Mutating a minibinder against a Planctomycetota response regulatory domain

Target, a response regulatory domain-containing protein from unclassified Planctomycetota: MVSEQKRILAVDDNGAMLKVVRFTLERAGFHVTTARNGREAWDLLQREDFDLVLTDYQMPEMTGETLSRRMREVERLRDVPIIILSAKGLEINLDRLLAELKIHEIVLKPFSPSGLVATVEACLDKEARVV

Starting binder, 85 residues: DDDDPSVEELDEMYAEFIEFYQDEIIKLLKALFDDKDDDDGKLSSEEKKELLSRLLKSFVEQLEKMEEFFEAAREELEKKEKDKQ

Structure prediction before any mutation:
């Protein structure tokens, strides 16, 4: 009855973005839990299991980078896939983040609904087929 | 199904999203044409205009896809509401 629905934690301090992300991914068949900041996301991660974390890069107090580092330090969360949302034109060292934190993908804003779904699906497939 | 937004809530969600992205576009345009950043000196004025044209075209295309998505979702929710009557 339930079993196969993948669970996604979506983290963004912008409420409009969270609403669109949640709506988009839920229509694609995912279960989505939202968090407005890294602390709220961290609390959820302590209480629930997620198949993927989709997080904004630039957030107050705890950035997506900091959240990702915390996840990699905890054994239960160490292999949970992470996708970072980044605004185009940000000057960040994305290649280093990908390598150091095992970030699965970085998605640029703006994104199309189908593009976001495809990236999430590909991320979940790669996790199952790591060779 | 129980988690579906109302048609009114969907319309509000779309409007908020559009307002947010309009603001982000304005910020991007200001950054591209701000002469205070000498690192942009790697691109000629003509190259900056070409880059801007490509970015705006891509941005408009993505927003059009988002609009189509919301319109399709809106039609589905309207049909569900009528079927409940």
């Amino acid at each position: 009855m339930v079993s196969e629905q993948k669970r996604i934690l979506a983290v963004d301090d912008n409420g409009a973005m969270l609403k669109v992300v949640r709506f988009t991914l839920e229509r694609a068949g995912f279960h989505v839990t939202t968090a407005r900041n890294g602390r709220e996301a961290w609390d959820l991660l302590q209480r629930e299991d997620f198949d993927l974390v989709l997080t904004d890069y630039q957030m107050p107090e705890m950035t997506g980078e900091t959240l990702s580092r915390r996840m990699r330090e905890v054994e239960r969360l160490r292999d949970v896939p992470i996708i970072i949302l980044s605004a185009k034109g940000l000057e960040i060292n994305l290649d280093r983040l990908l390598a150091e934190l095992k970030i699965h993908e970085i998605v640029l804003k703006p994104f199309s609904p189908s593009g976001l779904v495809a990236t999430v699906e590909a991320c979940l497939d790669k996790e199952a087929r790591v060779v | 199904d129980d988690d579906d937004p109302s048609v009114e809530e969907l319309d509000e969600m779309y409007a908020e999203f559009i307002e947010f992205y309009q603001d982000e576009i304005i910020k991007l345009l200001k950054a591209l044409f701000d002469d205070k950043d000498d690192d942009d000196g790697k691109l000629s004025s003509e190259e900056k205009k070409e880059l801007l044209s490509r970015l705006l075209k891509s941005f408009v295309e993505q927003l059009e896809k988002m609009e189509e998505f919301f319109e399709a979702a809106r039609e589905e929710l309207e049909k569900k509401e009528k079927d409940k009557q």

The site combined a helical face of the target (A16, M17, K19, V20, F23, T24, R27) with its stretch from L108 to S114. All structures and binding outcomes here were computed, and none was measured in an assay. The starting binder served as the first baseline, and each improvement replaced it. Residues belong to the binder unless marked as the target's.

1. L55Q+M66T changed helix 2. The starting binder could not be placed reliably, so neither old residue had known contacts. Predicted association was strongly favored over the start, making this the baseline. Q55 lay against target K88 and T66 against target P113. Smaller or more polar side chains may have let the helix settle, though neither mutation was tested alone.

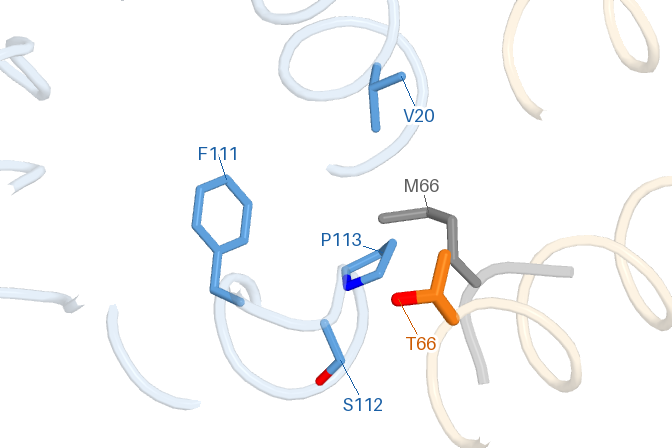
M66T near target F111, S112 and P113, with the old side chain gray, the new one orange and target residues blue. Each close-up shows one of several predicted models, with close polar atoms joined by dashes; a bond that most other predictions lack is treated as absent in the text.

2. M13R+F59Y altered a helix 1 contact with target K19 and F23 and a helix 2 contact with target P110. The model made this a far looser partner, with no dependable pose. Arginine beside target K19 could have been repelled, and the tyrosine hydroxyl may have been awkward to bury.

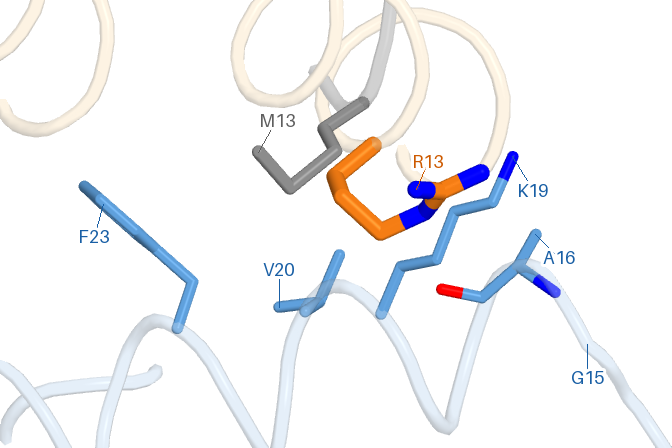
M13R laid onto the earlier pose, near target K19, V20 and F23.

3. In E16Y+F69M, E16 of helix 1 had touched target A16, while F69 of helix 2 had spanned target F23, T24, R27 and P113. The pair greatly weakened predicted binding and left the docking uncertain. Flexible methionine may have been a poor substitute for a ring bridging both halves of the site.

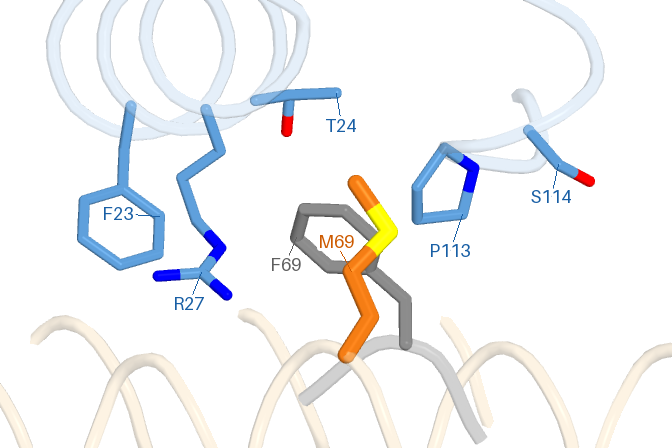
F69M near target F23, T24, R27 and P113.

4. D1F+P5Q+F69M combined the same F69 swap with two loop mutations. D1 had made no lasting contact, and P5 had rested on target F23. Binding was expected to be much weaker, again without a reliable pose. Two such results cast suspicion on F69M, although it never appeared alone.

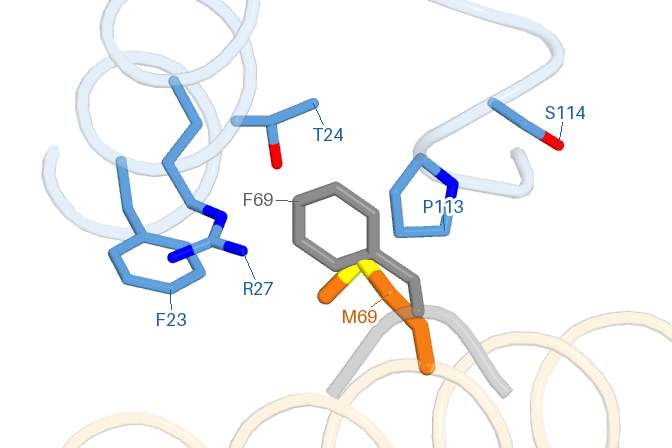
F69M among target F23, R27, P113 and S114.

5. F17Y+E76D changed a helix 1 ring touching target M17, V20 and F111, and a helix 2 acid paired with target R27. The modelled interface bound better, and this became the baseline. Y17 stayed on target M17 and V20 and hydrogen-bonded to the target F111 backbone, while D76 kept the salt bridge. The added hydrogen bond was a plausible source of the gain.

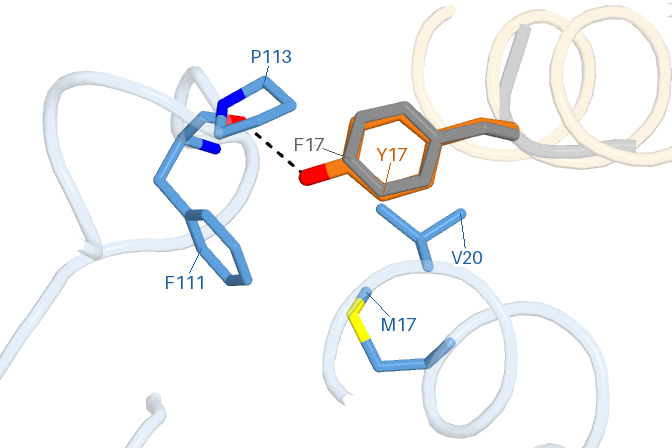
F17Y near target M17, V20 and F111.

6. L10N+Y21H acted on helix 1, where L10 had leaned on target F23, and Y21 had covered target P110 and hydrogen-bonded to the target F111 backbone. Predicted binding was weakened. N10 only grazed target F23, and H21 kept the proline contact without the hydrogen bond. Reduced hydrophobic cover probably outweighed new contacts from F20 and F70.

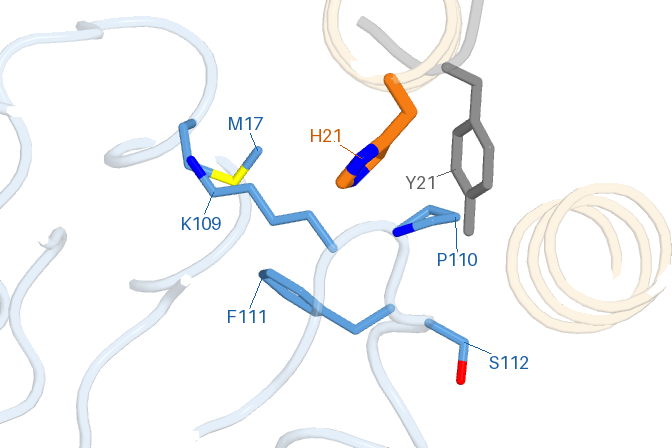
Y21H near target P110 and F111.

7. Y17V+Y21S replaced both tyrosines that bonded to the target F111 backbone, one lying on target M17 and V20, the other on target P110. Computed association was disfavored relative to the baseline. V17 reached only target V20, and S21 only target P110. Both backbone bonds vanished, as did those from Q62 to target S112, suggesting that the rings also supported neighboring contacts.

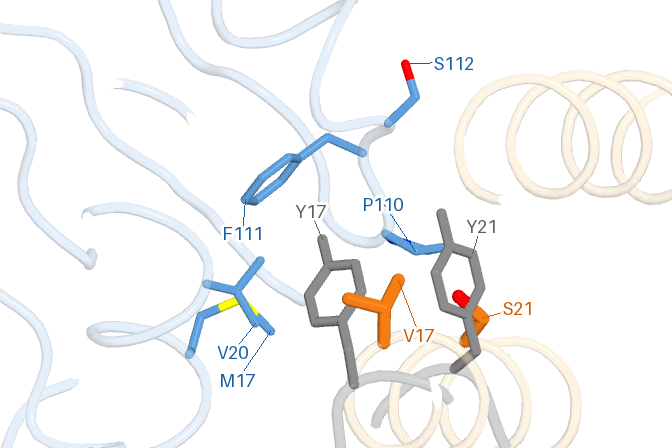
Y17V+Y21S near target M17, V20, P110 and F111.

8. In F20W+Y21F+D35R, F20 of helix 1 had touched target M17, K109 and P110, Y21 had contacted target P110 and the F111 backbone, and loop residue D35 had no stable contact. This was predicted to be a tighter partner and became the baseline. W20 and F21 both packed against target F111, Y17 gained target P113, and R35 stayed clear. Broader aromatic packing apparently more than repaid the lost hydrogen bond at 21.

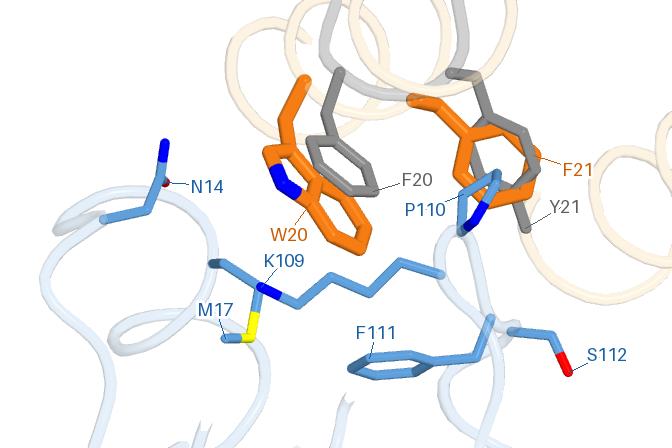
F20W+Y21F near target M17, K109, P110 and F111.

9. P5A+E24W changed the loop contact with target F23 and a helix 1 contact with target K109 and P110. The mutations weakened binding in the model. Both positions kept their partners, and W24 even added a hydrogen bond to the target K109 backbone, so the contacts did not explain the decline.

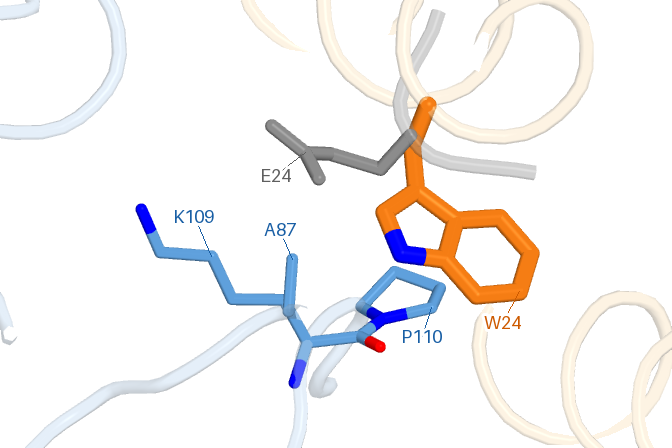
E24W near target A87, K109 and P110.

10. L10F+Y17W+F69W enlarged three interface residues. L10 had touched target F23; Y17 target M17, V20, P113 and the F111 backbone; and F69 target F23, T24 and P113. Expected binding was weaker than the baseline's. The packing survived, and W69 reached target S114, but W17 lay on target F111 without a hydrogen bond. Extra bulk seemingly could not replace that bond, or crowded the site.

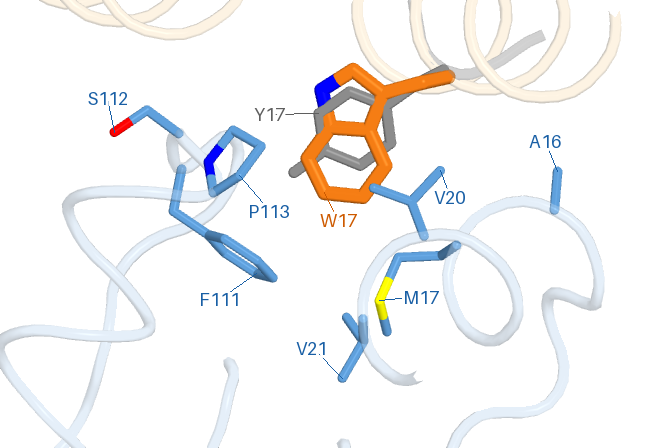
Y17W near target M17, V20, F111 and P113.

11. D2L+Y17R changed a loop residue with no persistent contact and the tyrosine bonded to target F111. The predicted interface bound far worse, and no clear pose emerged. Arginine likely put an uncompensated charge among hydrophobic target M17, V20 and P113.

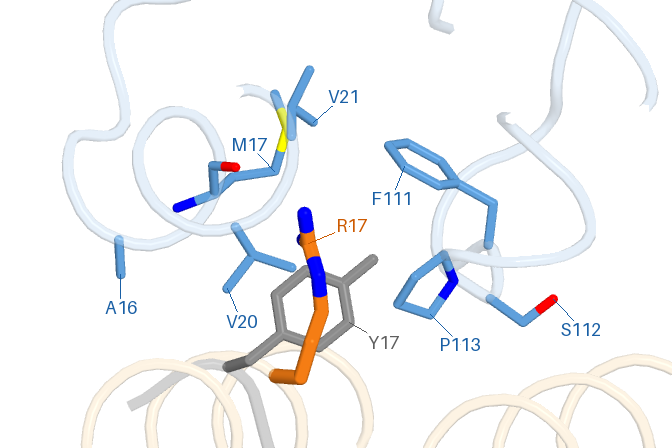
Y17R laid onto the earlier pose, near target M17, V20, F111 and P113.

12. P5I+T66M altered the residue on target F23 and restored methionine where threonine had met target P113. Computed binding was weakened. I5 kept its contact and M66 added target V20, but Y17 lost its hydrogen bond and target P113, while W20 lost target F111. The longer side chain at 66 may have displaced these rings, consistent with design 1.

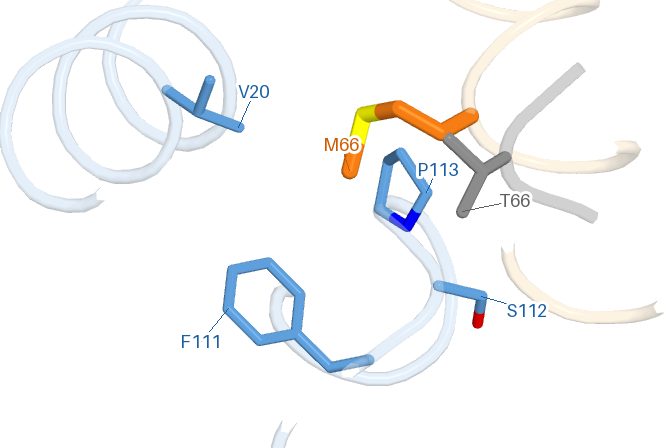
T66M near target V20, F111 and P113.

13. In E24D+K65M, E24 had lain along target K109 and P110, and K65 of helix 2 against target S112. Association was predicted to be less favorable than the baseline's. M65 kept its contact, but D24 reached only target P110, perhaps because it was too short. Target K19 also lost its packing with M13 and its salt bridge with E16.

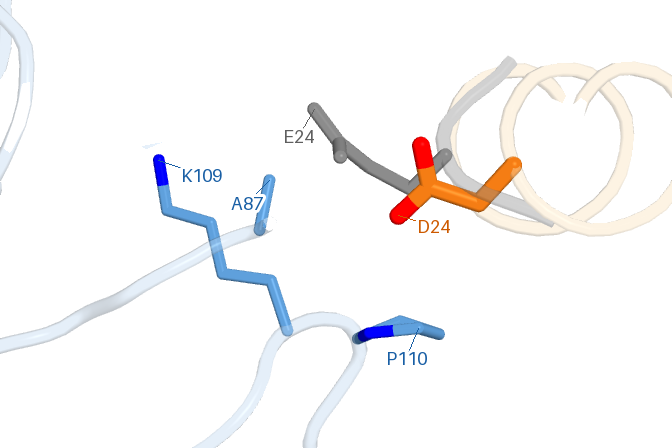
E24D near target K109 and P110.

14. I25V+F70A+D76A trimmed three helical residues. I25 had no consistent contact, F70 had sat on target V20, and D76 had paired with target R27. The modelled result was a far looser partner. V25 stayed out of contact, A70 disengaged, A76 scarcely reached target R27, and F69 slipped off target F23. Losing hydrophobic packing and a charge pair together probably explained it.

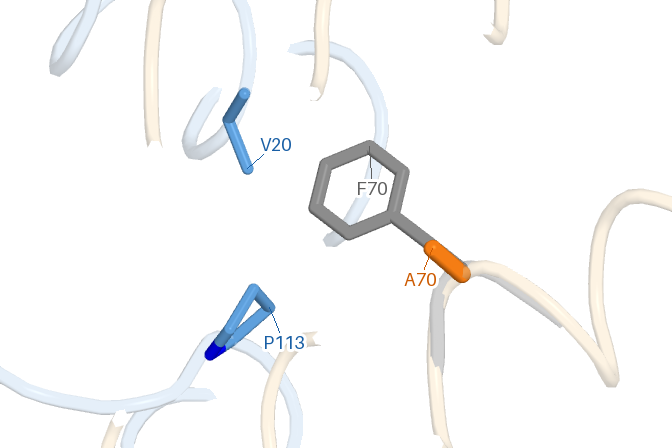
F70A near target V20 and P113.

15. M13Q+Y17V replaced the methionine on target K19, V20 and F23 and the tyrosine on target M17, V20, P113 and the F111 backbone. This sharply weakened predicted binding. Q13 retained only target F23 and V17 only target V20. F69 and F70 also lost contacts and the D76 salt bridge broke, suggesting that helix 1 helped seat helix 2.

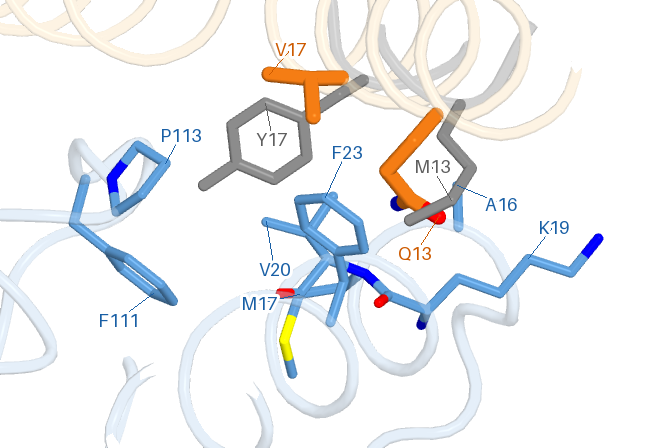
M13Q+Y17V near target M17, K19, V20 and F23.

16. L10H+Y17R changed the leucine on target F23 and, again, the tyrosine bonded to target F111. Expected binding was much weaker, and the binder could not be placed with confidence. Together with design 11, this suggested that charge was unwelcome at 17, though H10 may have contributed.

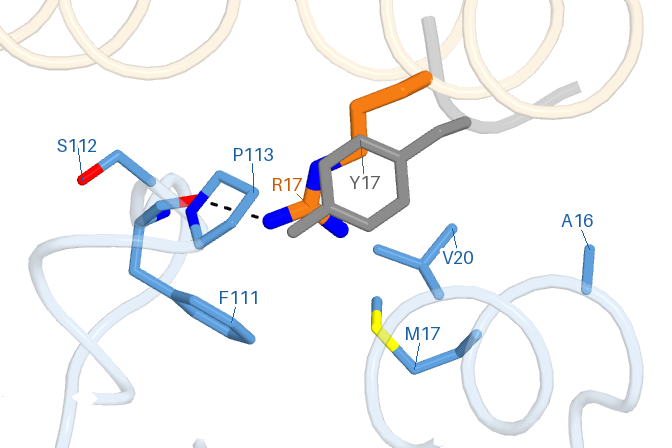
Y17R near target M17, V20, F111 and P113.

17. In F21L+D76I, F21 had covered target P110 and F111, and D76 had paired with target R27. The computed interface bound far worse. L21 kept only target P110, and I76 made no lasting contact. As in design 14, losing the acid accompanied a large drop, although the missing ring could also have mattered.

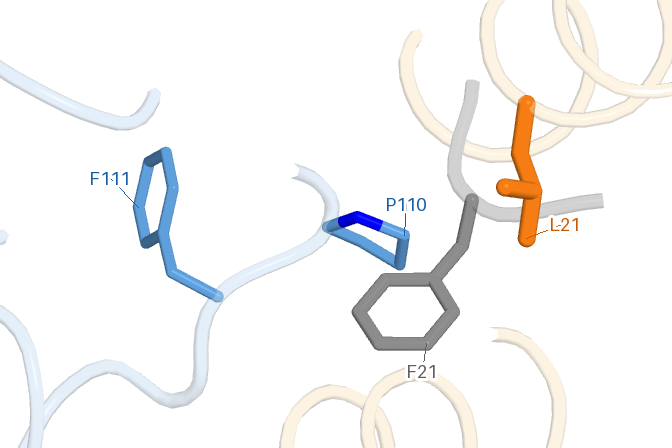
F21L near target P110 and F111.

18. E24V+S58F changed the glutamate on target K109 and P110 and a helix 2 serine with no regular contact. Predicted binding improved, giving a new baseline. V24 kept both partners, and F58 reached L108 on a target strand. That added hydrophobic contact may have helped, as may a compact nonpolar side chain beside the proline.

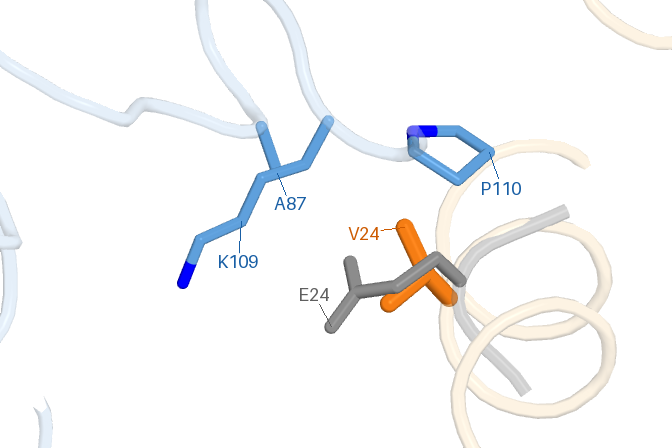
E24V near target A87, K109 and P110.

19. E16D+V24I shortened the acid paired with target K19 and enlarged the valine on target K109 and P110. Predicted association was on par with the baseline, which was kept. I24 held the same contacts, while D16 lost the salt bridge and just brushed target A16. Either that bridge mattered little or isoleucine offset its loss.

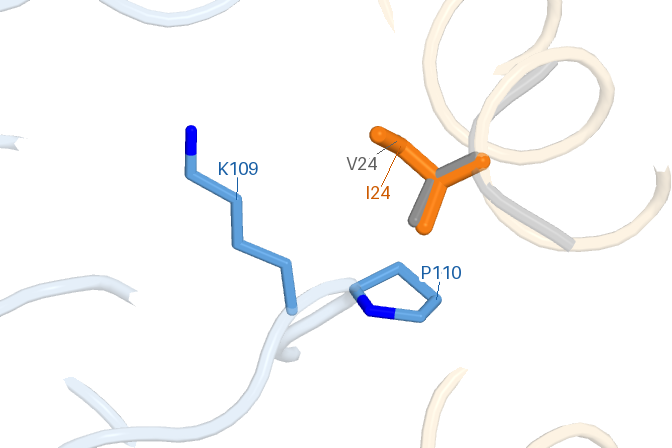
V24I near target K109 and P110.

Design 18 was the best overall, with a confidently modelled interface and predicted binding far better than the start. It carried F17Y+F20W+Y21F+E24V+D35R+L55Q+S58F+M66T+E76D.

Final binder: DDDDPSVEELDEMYAEYIEWFQDVIIKLLKALFDRKDDDDGKLSSEEKKELLSRQLKFFVEQLEKTEEFFEAAREDLEKKEKDKQ

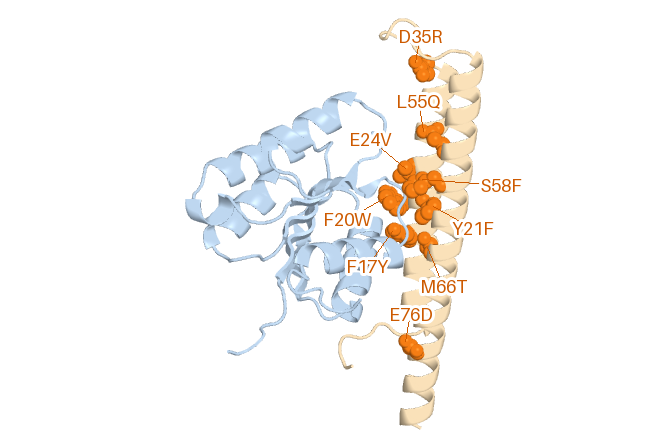
The final complex, with the target pale blue, the binder pale orange and side chains differing from the start as orange spheres.

Since mutations always came in groups, preferences at single positions remained inferences. The predictions favored an aromatic cluster on helix 1: Y17 on target M17, V20 and P113 with a hydrogen bond to the target F111 backbone, and W20 and F21 over target P110 and F111. Beside it, valine or isoleucine suited position 24. Hydrophobic L10, M13, F69 and F70 covered the target's V20 and F23 patch, while F58 and F59 met target L108 and P110. Small T66 against target P113, Q62 hydrogen-bonded to target S112, and an acid at 76 facing target R27 completed the favored arrangement.

The predictions argued against arginine at 13 or 17, polar replacements at 10 or 13, and giving up the rings at 17, 21, 69 or 70 or the acid at 76. Designs with tryptophan at 17, 24 or 69, or methionine at 66, also fared worse in the model, so extra bulk was favored only in selected places, such as 20 and 58.